Mutating an antibody Fv against a HicA family toxin

The surface this antibody covers on its target, a HicA family toxin from a type II toxin-antitoxin system, is a patch of beta strands and a connecting loop, bordered by helix. It is mostly polar and charged, with a few hydrophobic side chains. All structures and outcomes here are computational predictions, and none has been tested experimentally.

Target: MSKLTIISSKEMVAILKRLGFDEIRQTGSHKFFSRQDGRNTVLPMHSKDLKRGLIKAILKDIGISDEEYEIMRKD

Starting Fv: VH: QVQLVQSGAEVKKPGSSVKVSCKASGGSFSKSAIHWVRQAPGQGLEYLGYINVNLGYTNYNEKFKGRVTITADKSTSTAYMELSSLRSEDTAVYYCARRENIRGGYESFYWGQGTMVTVSS VL: DVVMTQSPLSLPVTLGQPASISCRSSQSLLGSDGYNYLYWFQQRPGQSPRRLIYKASNRDSGVPDRFSGSGSGTDFTLKISRVEAEDVGVYYCMQNLHNPSTFGQGTKLEIK

Computed backbone of the complex, before any changes:
């Protein structure tokens, strides 16, 4: 499976919260997330369709494989 | 190798404050979280809070609300924990612990040697 | 806060015999990534704690293979297949999914 399914900013926030990330601040149109193990990431808010490259970068930041992501996004 | 070296033991009076330092060497300090944990004599471990060094974000155990402050100085690779309004029940060994995710799913987690803080009149 | 409950709190064991320590959490520690954010620490007398197991079942570097962790969700177990004299100390479980992180009460392992 070489292409990640596109999701919204809202859906990505839900994934991050289920992984124990805290929303900590927003700078402009971007919101920062932090976890107690030192991981952090940032995503644009209010996107109905996050670009695949951005989804991939977030997954790398949070240590999730493409396969794990496809399972998690289904809720 | 990763090491955490804490400041020396302290004897404090009730009502005062203590600030414990935790100097990290090795690894990537800015990509880590520094946790603070204490242990009263003969007791178990009690969590105080952490700092995400990269973001400067702190989160504290509500039990210590208003009394604990955790900071980090990236330039010296040193984290600090300050506990104010000390009471006798704050007598404990205070530990820092360093945590980071490393590529390949492995995570590191190291403890400092501990700092004894004694609160007595 | 998530409550972590260990049993037993005191564990006298004969050298060479197995030991088993239970840890139960008041909330699931299973992250949506499929990992359980449950950690085991060993504290030998007079020393700082040392991590034994991370994410429920992974041994830390330098930890002997006689130590193993298992479990998922709310129920977790640390096992020592054959207890050695150097294993004396207090064992703690910790959760690191929910803020704040919380510890179990500790299990003191002694050689009888």
């Amino acid at each position: 499976m070489s292409k990640l399914t596109i999701i919204s900013s809202k859906e990505m926030v839900a994934i991050l919260k289920r992984l124990g990330f805290d929303e900590i601040r927003q700078t402009g149109s971007h919101k920062f997330f932090s976890r107690q193990d030192g991981r952090n990431t940032v995503l644009p808010m209010h996107s109905k369709d996050l670009k695949r490259g951005l989804i991939k970068a977030i997954l790398k930041d949070i240590g999730i494989s493409d396969e794990e992501y496809e399972i998690m996004r289904k809720d | 190798q990763v090491q955490l070296v804490q400041s020396g033991a302290e004897v404090k009076k009730p009502g005062s404050s203590v600030k414990v330092s935790c100097k990290a060497s090795g690894g990537s300090f800015s990509k880590s979280a520094i946790h603070w944990v204490r242990q009263a004599p003969g007791q178990g471990l009690e969590y105080l809070g952490y700092i995400n060094v990269n973001l400067g974000y702190t989160n504290y155990n509500e039990k210590f609300k208003g009394r604990v402050t955790i900071t980090a100085d990236k330039s010296t690779s040193t984290a600090y924990m300050e506990l104010s309004s000390l009471r006798s029940e704050d007598t404990a060994v205070y530990y820092c612990a360093r945590r980071e995710n490393i590529r390949g799913g492995y995570e590191s987690f190291y403890w400092g040697q501990g700092t004894m803080v004694t609160v007595s009149s | 806060d998530v409550v972590m409950t260990q049993s037993p709190l005191s564990l006298p064991v004969t050298l060479g015999q197995p030991a088993s320590i239970s840890c139960r959490s008041s909330q699931s520690l299973l992250g949506s990534d499929g990992y359980n954010y449950l950690y085991w620490f060993q504290q030998r007398p007079g020393q700082s704690p040392r991590r034994l197991i991370y994410k429920a079942s992974n041994r830390d570097s330098g930890v002997p293979d006689r130590f193993s962790g298992s479990g998922s969700g709310t129920d977790f177990t640390l096992k020592i297949s054959r207890v050695e004299a150097e294993d004396v100390g207090v064992y703690y479980c910790m959760q690191n999914l929910h803020n704040p992180s919380t510890f179990g009460q500790g299990t003191k392992l002694e050689i009888k």

Numbering is sequential along each chain. Binder residues are labelled heavy or light, and the others belong to the target. Each variant is compared with the parent, meaning the best design up to that point.

With heavy Y50T/N54K, the binder is predicted to hold the target less firmly. In CDR-H2, heavy Tyr50 lies against target Arg35 and Gln36, while heavy Asn54 only grazes Asn40. The variant cannot be placed reliably, so its contacts are unknown. Losing the ring or adding a charge could each be responsible, and neither mutation is kept.

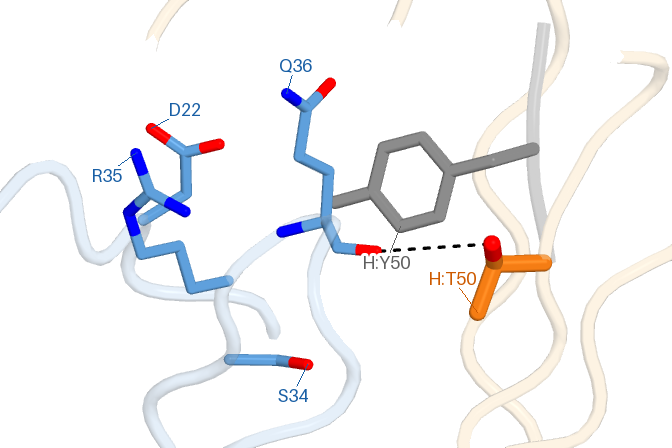
Heavy Y50T near target Arg35 and Gln36, with the old side chain gray, the new one orange and target residues blue. These views use one predicted model apiece and draw its polar contacts as dashes; the text follows the consensus of the predictions, so the two can differ.

If heavy L55M is engineered in, the target is expected to find the binder much the same partner. Leucine at this CDR-H2 position touches target Ile24, Ser34 and Asn40, and methionine trades Ser34 for Phe32 while keeping the other two. Either hydrophobic side chain seems to cover these strands adequately. The parent keeps leucine.

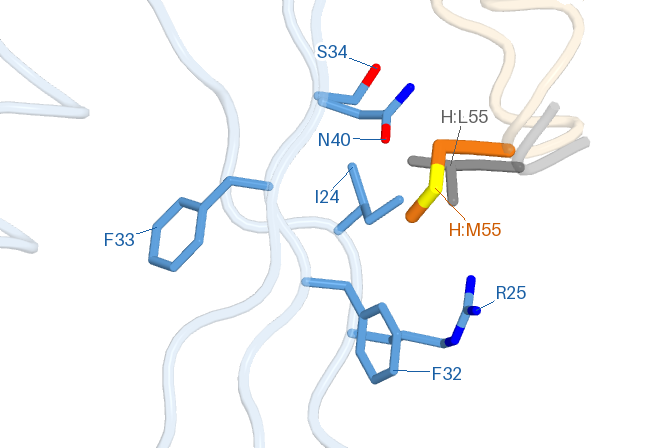
Heavy L55M among target Ile24, Phe32, Ser34 and Asn40.

With heavy N52V in place, predicted binding stays about level. This CDR-H2 asparagine hydrogen bonds to target Ser34 and the Arg39 backbone, whereas valine just rests against Asn40. The binder also shifts: heavy His35 lets go of Gln36 and heavy Tyr50 of Arg35, but heavy Ala33 meets Gly38, the heavy Leu55 backbone bonds to Arg25, and heavy Arg99 forms a salt bridge with Asp37. Gains and losses apparently cancel, and the parent stands.

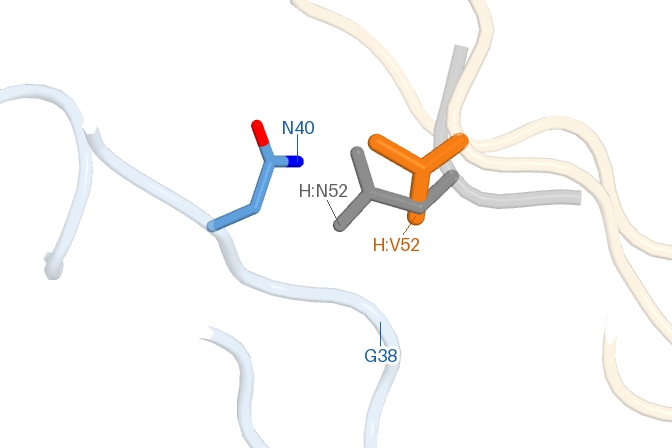
Heavy N52V near target Gly38 and Asn40, with the old binder laid onto the new pose.

Light Y37R/S101M brings predicted binding down from the parent. Light Tyr37 in CDR-L1 sits against target Arg35 and hydrogen bonds to Arg39, and light Ser101 in CDR-L3 bonds to Gln36. No dependable structure emerges for the variant. An arginine facing two arginines is a likely problem, but so is losing the serine hydroxyl. Both mutations are dropped.

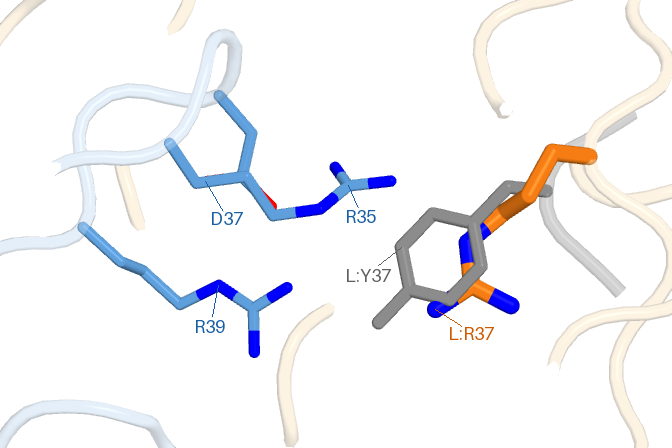
Light Y37R beside target Arg35, Asp37 and Arg39.

For heavy Y57R, computed affinity is far lower than the parent's. The CDR-H2 tyrosine lies across target Asp22, Ile24 and Ser34 and hydrogen bonds to Asp22. You might expect arginine to pair with that aspartate, but the variant has no convincing docked position. A flexible, charged chain is probably a poor substitute for a flat ring over Ile24, and tyrosine stays.

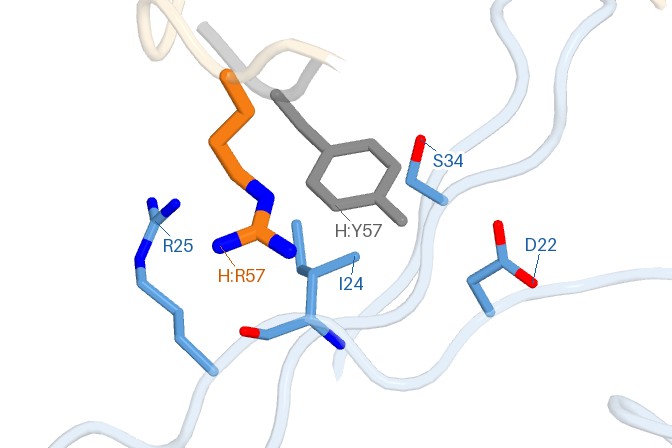
Heavy Y57R laid onto the earlier pose, near target Asp22, Ile24 and Ser34.

Basically, heavy Y50H leaves predicted binding about where it is. Histidine keeps the tyrosine's contact with target Gln36 and gives up Arg35, while light Ser32 picks up Met72. This suggests that a smaller ring is enough as long as it reaches Gln36. The parent is unchanged.

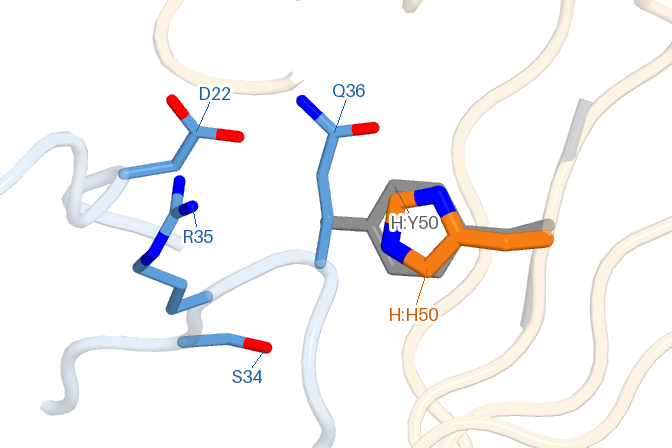
Heavy Y50H beside target Ser34, Arg35 and Gln36.

With heavy Y50R, the modelled grip on the target is weaker. The tyrosine's contacts with Arg35 and Gln36 give way to an arrangement too uncertain to read. Repulsion is plausible, since target Arg35 already has heavy Arg99 close by. Arginine is rejected.

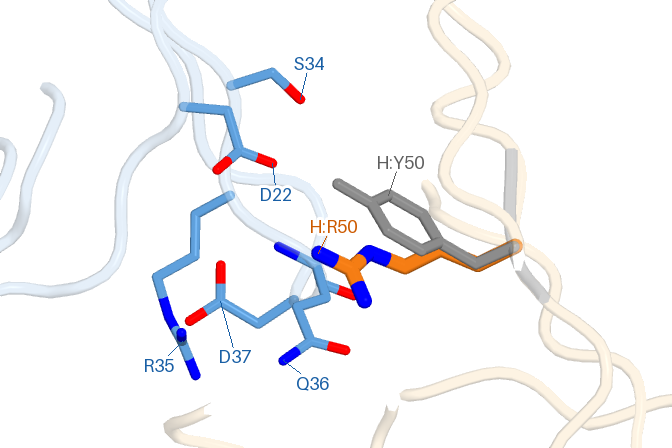
Heavy Y50R laid onto the earlier pose, near target Arg35, Gln36 and Asp37.

Put light N99L into the binder and it becomes a looser partner in the prediction. This CDR-L3 asparagine hydrogen bonds to both target Asp22 and Gln36. Leucine is similar in size, but its side chain can make neither bond. That is the likely cost, although the variant's geometry is unresolved. Asparagine stays.

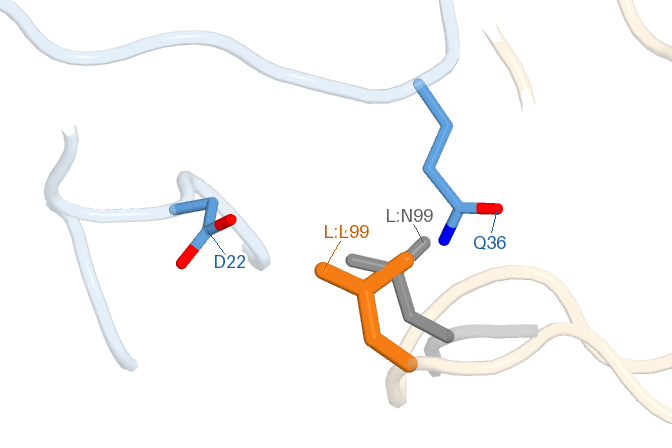
Light N99L next to target Asp22 and Gln36.

With heavy Y57H in place, computed binding holds roughly steady. Histidine loses the tyrosine's bond to target Asp22 but still covers Ile24 and Ser34, and it hydrogen bonds to the latter. Heavy Asn52 also gains a bond to the Arg35 backbone. Set beside the arginine result, this suggests that the ring matters more than the Asp22 bond. The mutation is not carried forward.

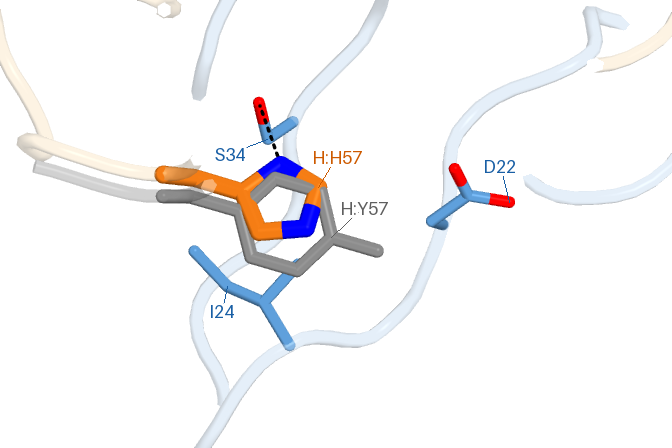
Heavy Y57H with target Asp22, Ile24 and Ser34.

Heavy N52H takes predicted binding below the parent's. The asparagine's bonds to target Ser34 and the Arg39 backbone have no clear successors, because the variant does not dock with any certainty. Compact valine is tolerated here with a shift, so the ring may simply be too bulky this close to the target's main chain. It is discarded.

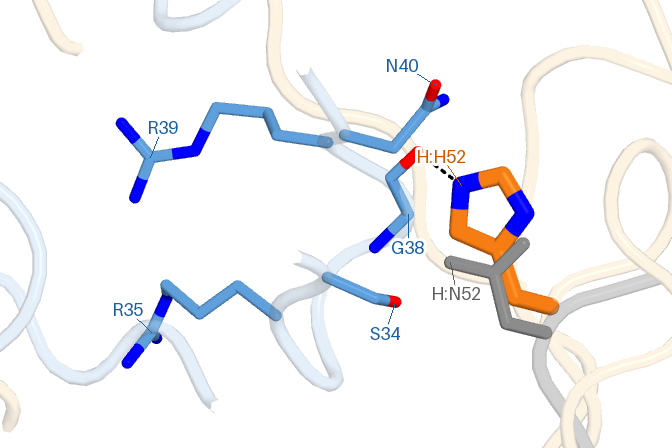
Heavy N52H near target Ser34, Gly38 and Arg39.

For heavy L55V/light N96L, predicted affinity is far higher. Heavy Val55 keeps target Ile24 and Asn40 but leaves Ser34. In CDR-L3, light Asn96 bonds to Gln36 and, through its backbone, to Arg35, while leucine only brushes them. Elsewhere, heavy Asn52 gains a bond to the Arg35 backbone and heavy Arg99 gains one to Gln36. The mutated residues' own contacts do not explain the gain. The pair may help neighbouring residues settle onto the target, but neither mutation can be credited alone. This variant becomes the parent.

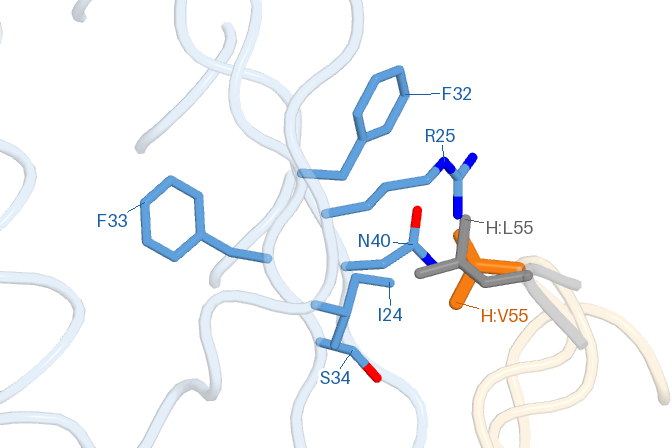
Heavy L55V among target Ile24, Ser34 and Asn40.

Heavy A33Y pushes modelled binding sharply downward. The CDR-H1 alanine tucks against target Asp37, and with tyrosine there is no trustworthy complex. A space that suits a methyl group probably has no room for a phenol ring, and alanine is retained.

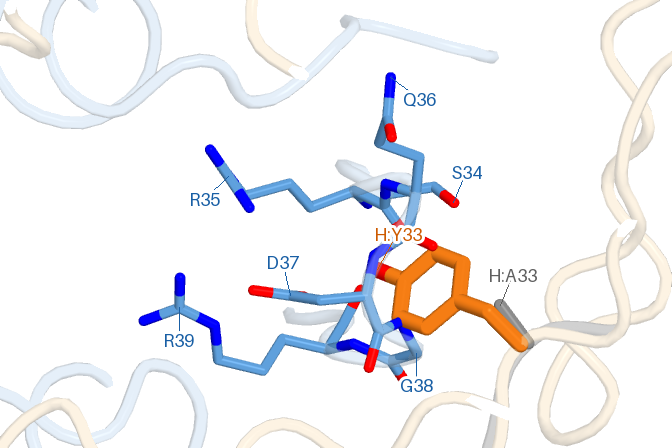
Heavy A33Y laid onto the earlier pose, near target Gln36, Asp37 and Gly38.

With heavy N52S/light Y37W, the binder is expected to hold on far less firmly. In this parent, heavy Asn52 bonds to target Ser34 and to the backbones of Arg35, Gly38 and Arg39. Serine bonds to Ser34 and Asn40 but makes none of those backbone bonds, and heavy Asn54 loses its own bond to Asn40. Light Trp37 merely skims Arg35 and Arg39, where tyrosine leans on Arg35. The lost backbone network is a good suspect, though tryptophan may share the blame. Neither mutation is kept.

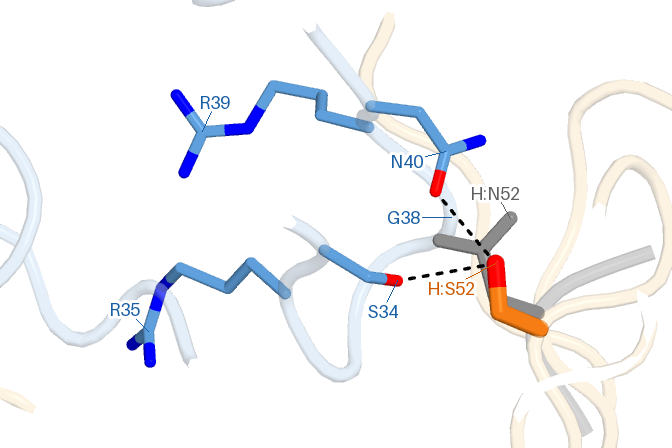
Heavy N52S with target Ser34, Arg35, Gly38, Arg39 and Asn40.

If heavy Y57G/light S101R is introduced, the target is predicted to find a much looser partner. Glycine removes the ring covering target Ile24 and Ser34, and arginine replaces the small serine that bonds to Gln36. The new contacts cannot be read reliably, so the cause could be uncovered strands, crowding at Gln36, or both. The parent stands.

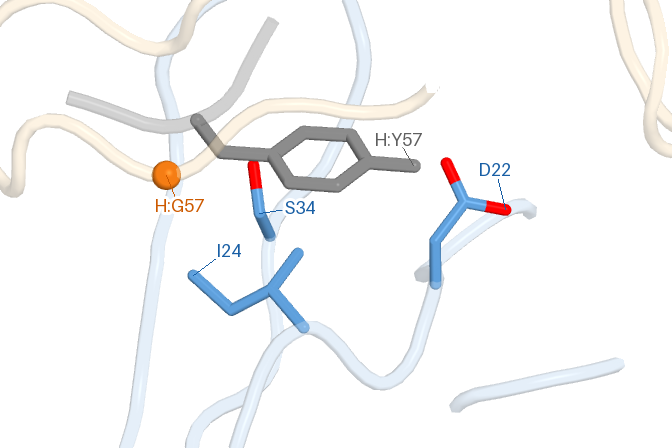
Heavy Y57G near target Asp22, Ile24 and Ser34.

With light S32A in place, computed binding rises. The CDR-L1 serine touches target Arg18, in a helix, and hydrogen bonds to its backbone. Alanine keeps only the packing, so the contacts offer no obvious explanation. Perhaps the hydroxyl costs more to strip of water than its bond repays. The mutation joins the parent.

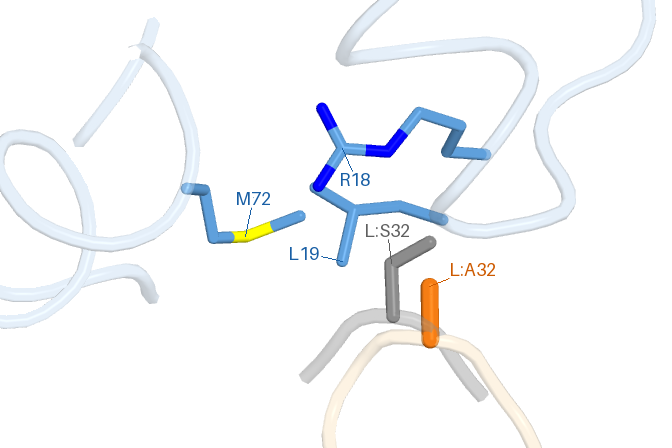
Light S32A beside target Arg18, Leu19 and Met72.

Heavy Y57F leaves predicted binding roughly flat against the parent. Tyrosine by now rests on target Ile24 and Ser34 without bonding to Asp22, and phenylalanine rests on Asp22 and Ile24. As with histidine, a ring over Ile24 seems sufficient without the hydroxyl. Tyrosine is retained.

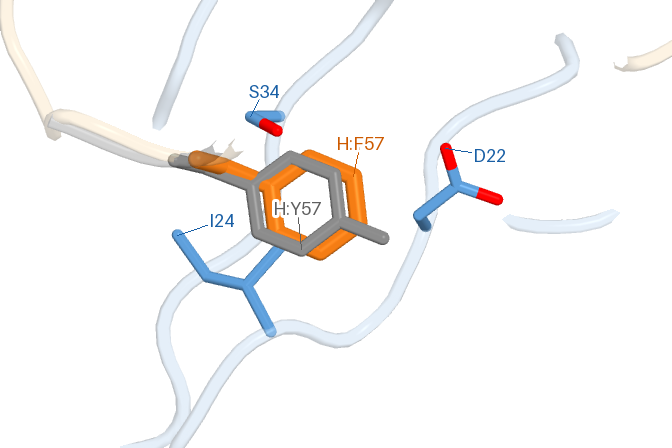
Heavy Y57F with target Asp22, Ile24 and Ser34.

For light G31L, modelled affinity is higher than the parent's. This CDR-L1 glycine has no consistent contact with the target, whereas leucine reaches Leu19 and Gly20 at the end of a helix. Heavy Tyr57 slips off Ser34, but the added hydrophobic contact probably outweighs that. The mutation is kept.

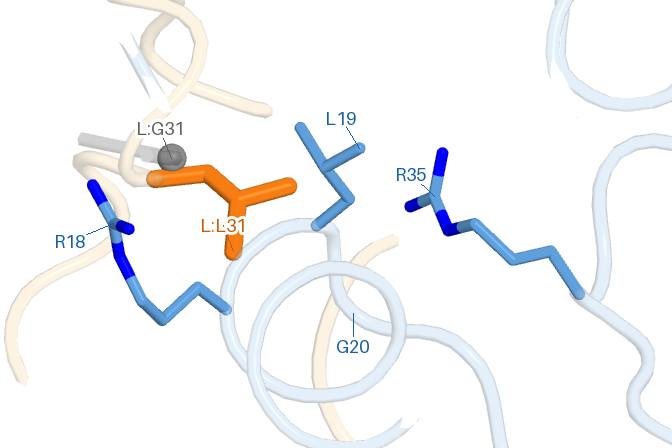
Light G31L near target Arg18, Leu19 and Gly20.

The best design overall carries heavy L55V and light G31L/S32A/N96L. It is predicted to bind far better than the starting Fv, with a confidently modelled interface.

Final Fv: VH: QVQLVQSGAEVKKPGSSVKVSCKASGGSFSKSAIHWVRQAPGQGLEYLGYINVNVGYTNYNEKFKGRVTITADKSTSTAYMELSSLRSEDTAVYYCARRENIRGGYESFYWGQGTMVTVSS VL: DVVMTQSPLSLPVTLGQPASISCRSSQSLLLADGYNYLYWFQQRPGQSPRRLIYKASNRDSGVPDRFSGSGSGTDFTLKISRVEAEDVGVYYCMQLLHNPSTFGQGTKLEIK

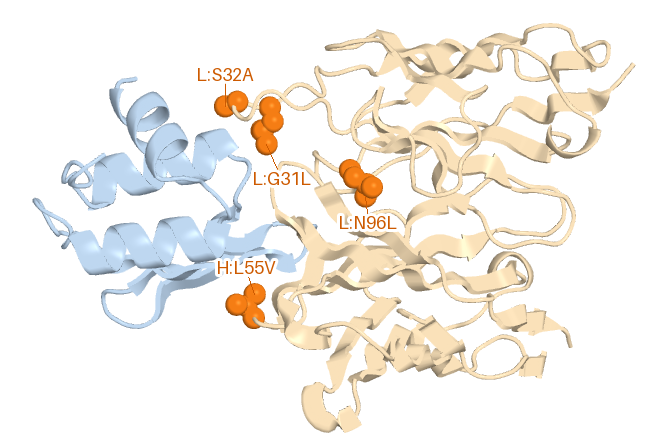
The final complex, with the target pale blue, the binder pale orange and the side chains that differ from the start as orange spheres.

For this target, the predictions favor a polar core around the stretch from Arg35 to Asn40. Gln36 is the hub, hydrogen bonding with heavy His35, heavy Arg99, light Asn99 and light Ser101, with a ring at heavy 50 alongside. The compact amide of heavy Asn52 suits the target's backbone here, while heavy Asn54 bonds to Asn40, and heavy Asn101 and the small heavy Ala33 meet Asp37.

Around that core, they favor nonpolar packing: an aromatic ring at heavy 57 and a hydrophobic side chain at heavy 55 over Ile24, plus leucine at light 31 and alanine at light 32 against the helix. Valine at heavy 55 and leucine at light 96 are supported only as a pair. They disfavor arginine in place of the rings at heavy 50 and 57, bulky rings at heavy 33 and 52, and a side chain at light 99 that cannot hydrogen bond.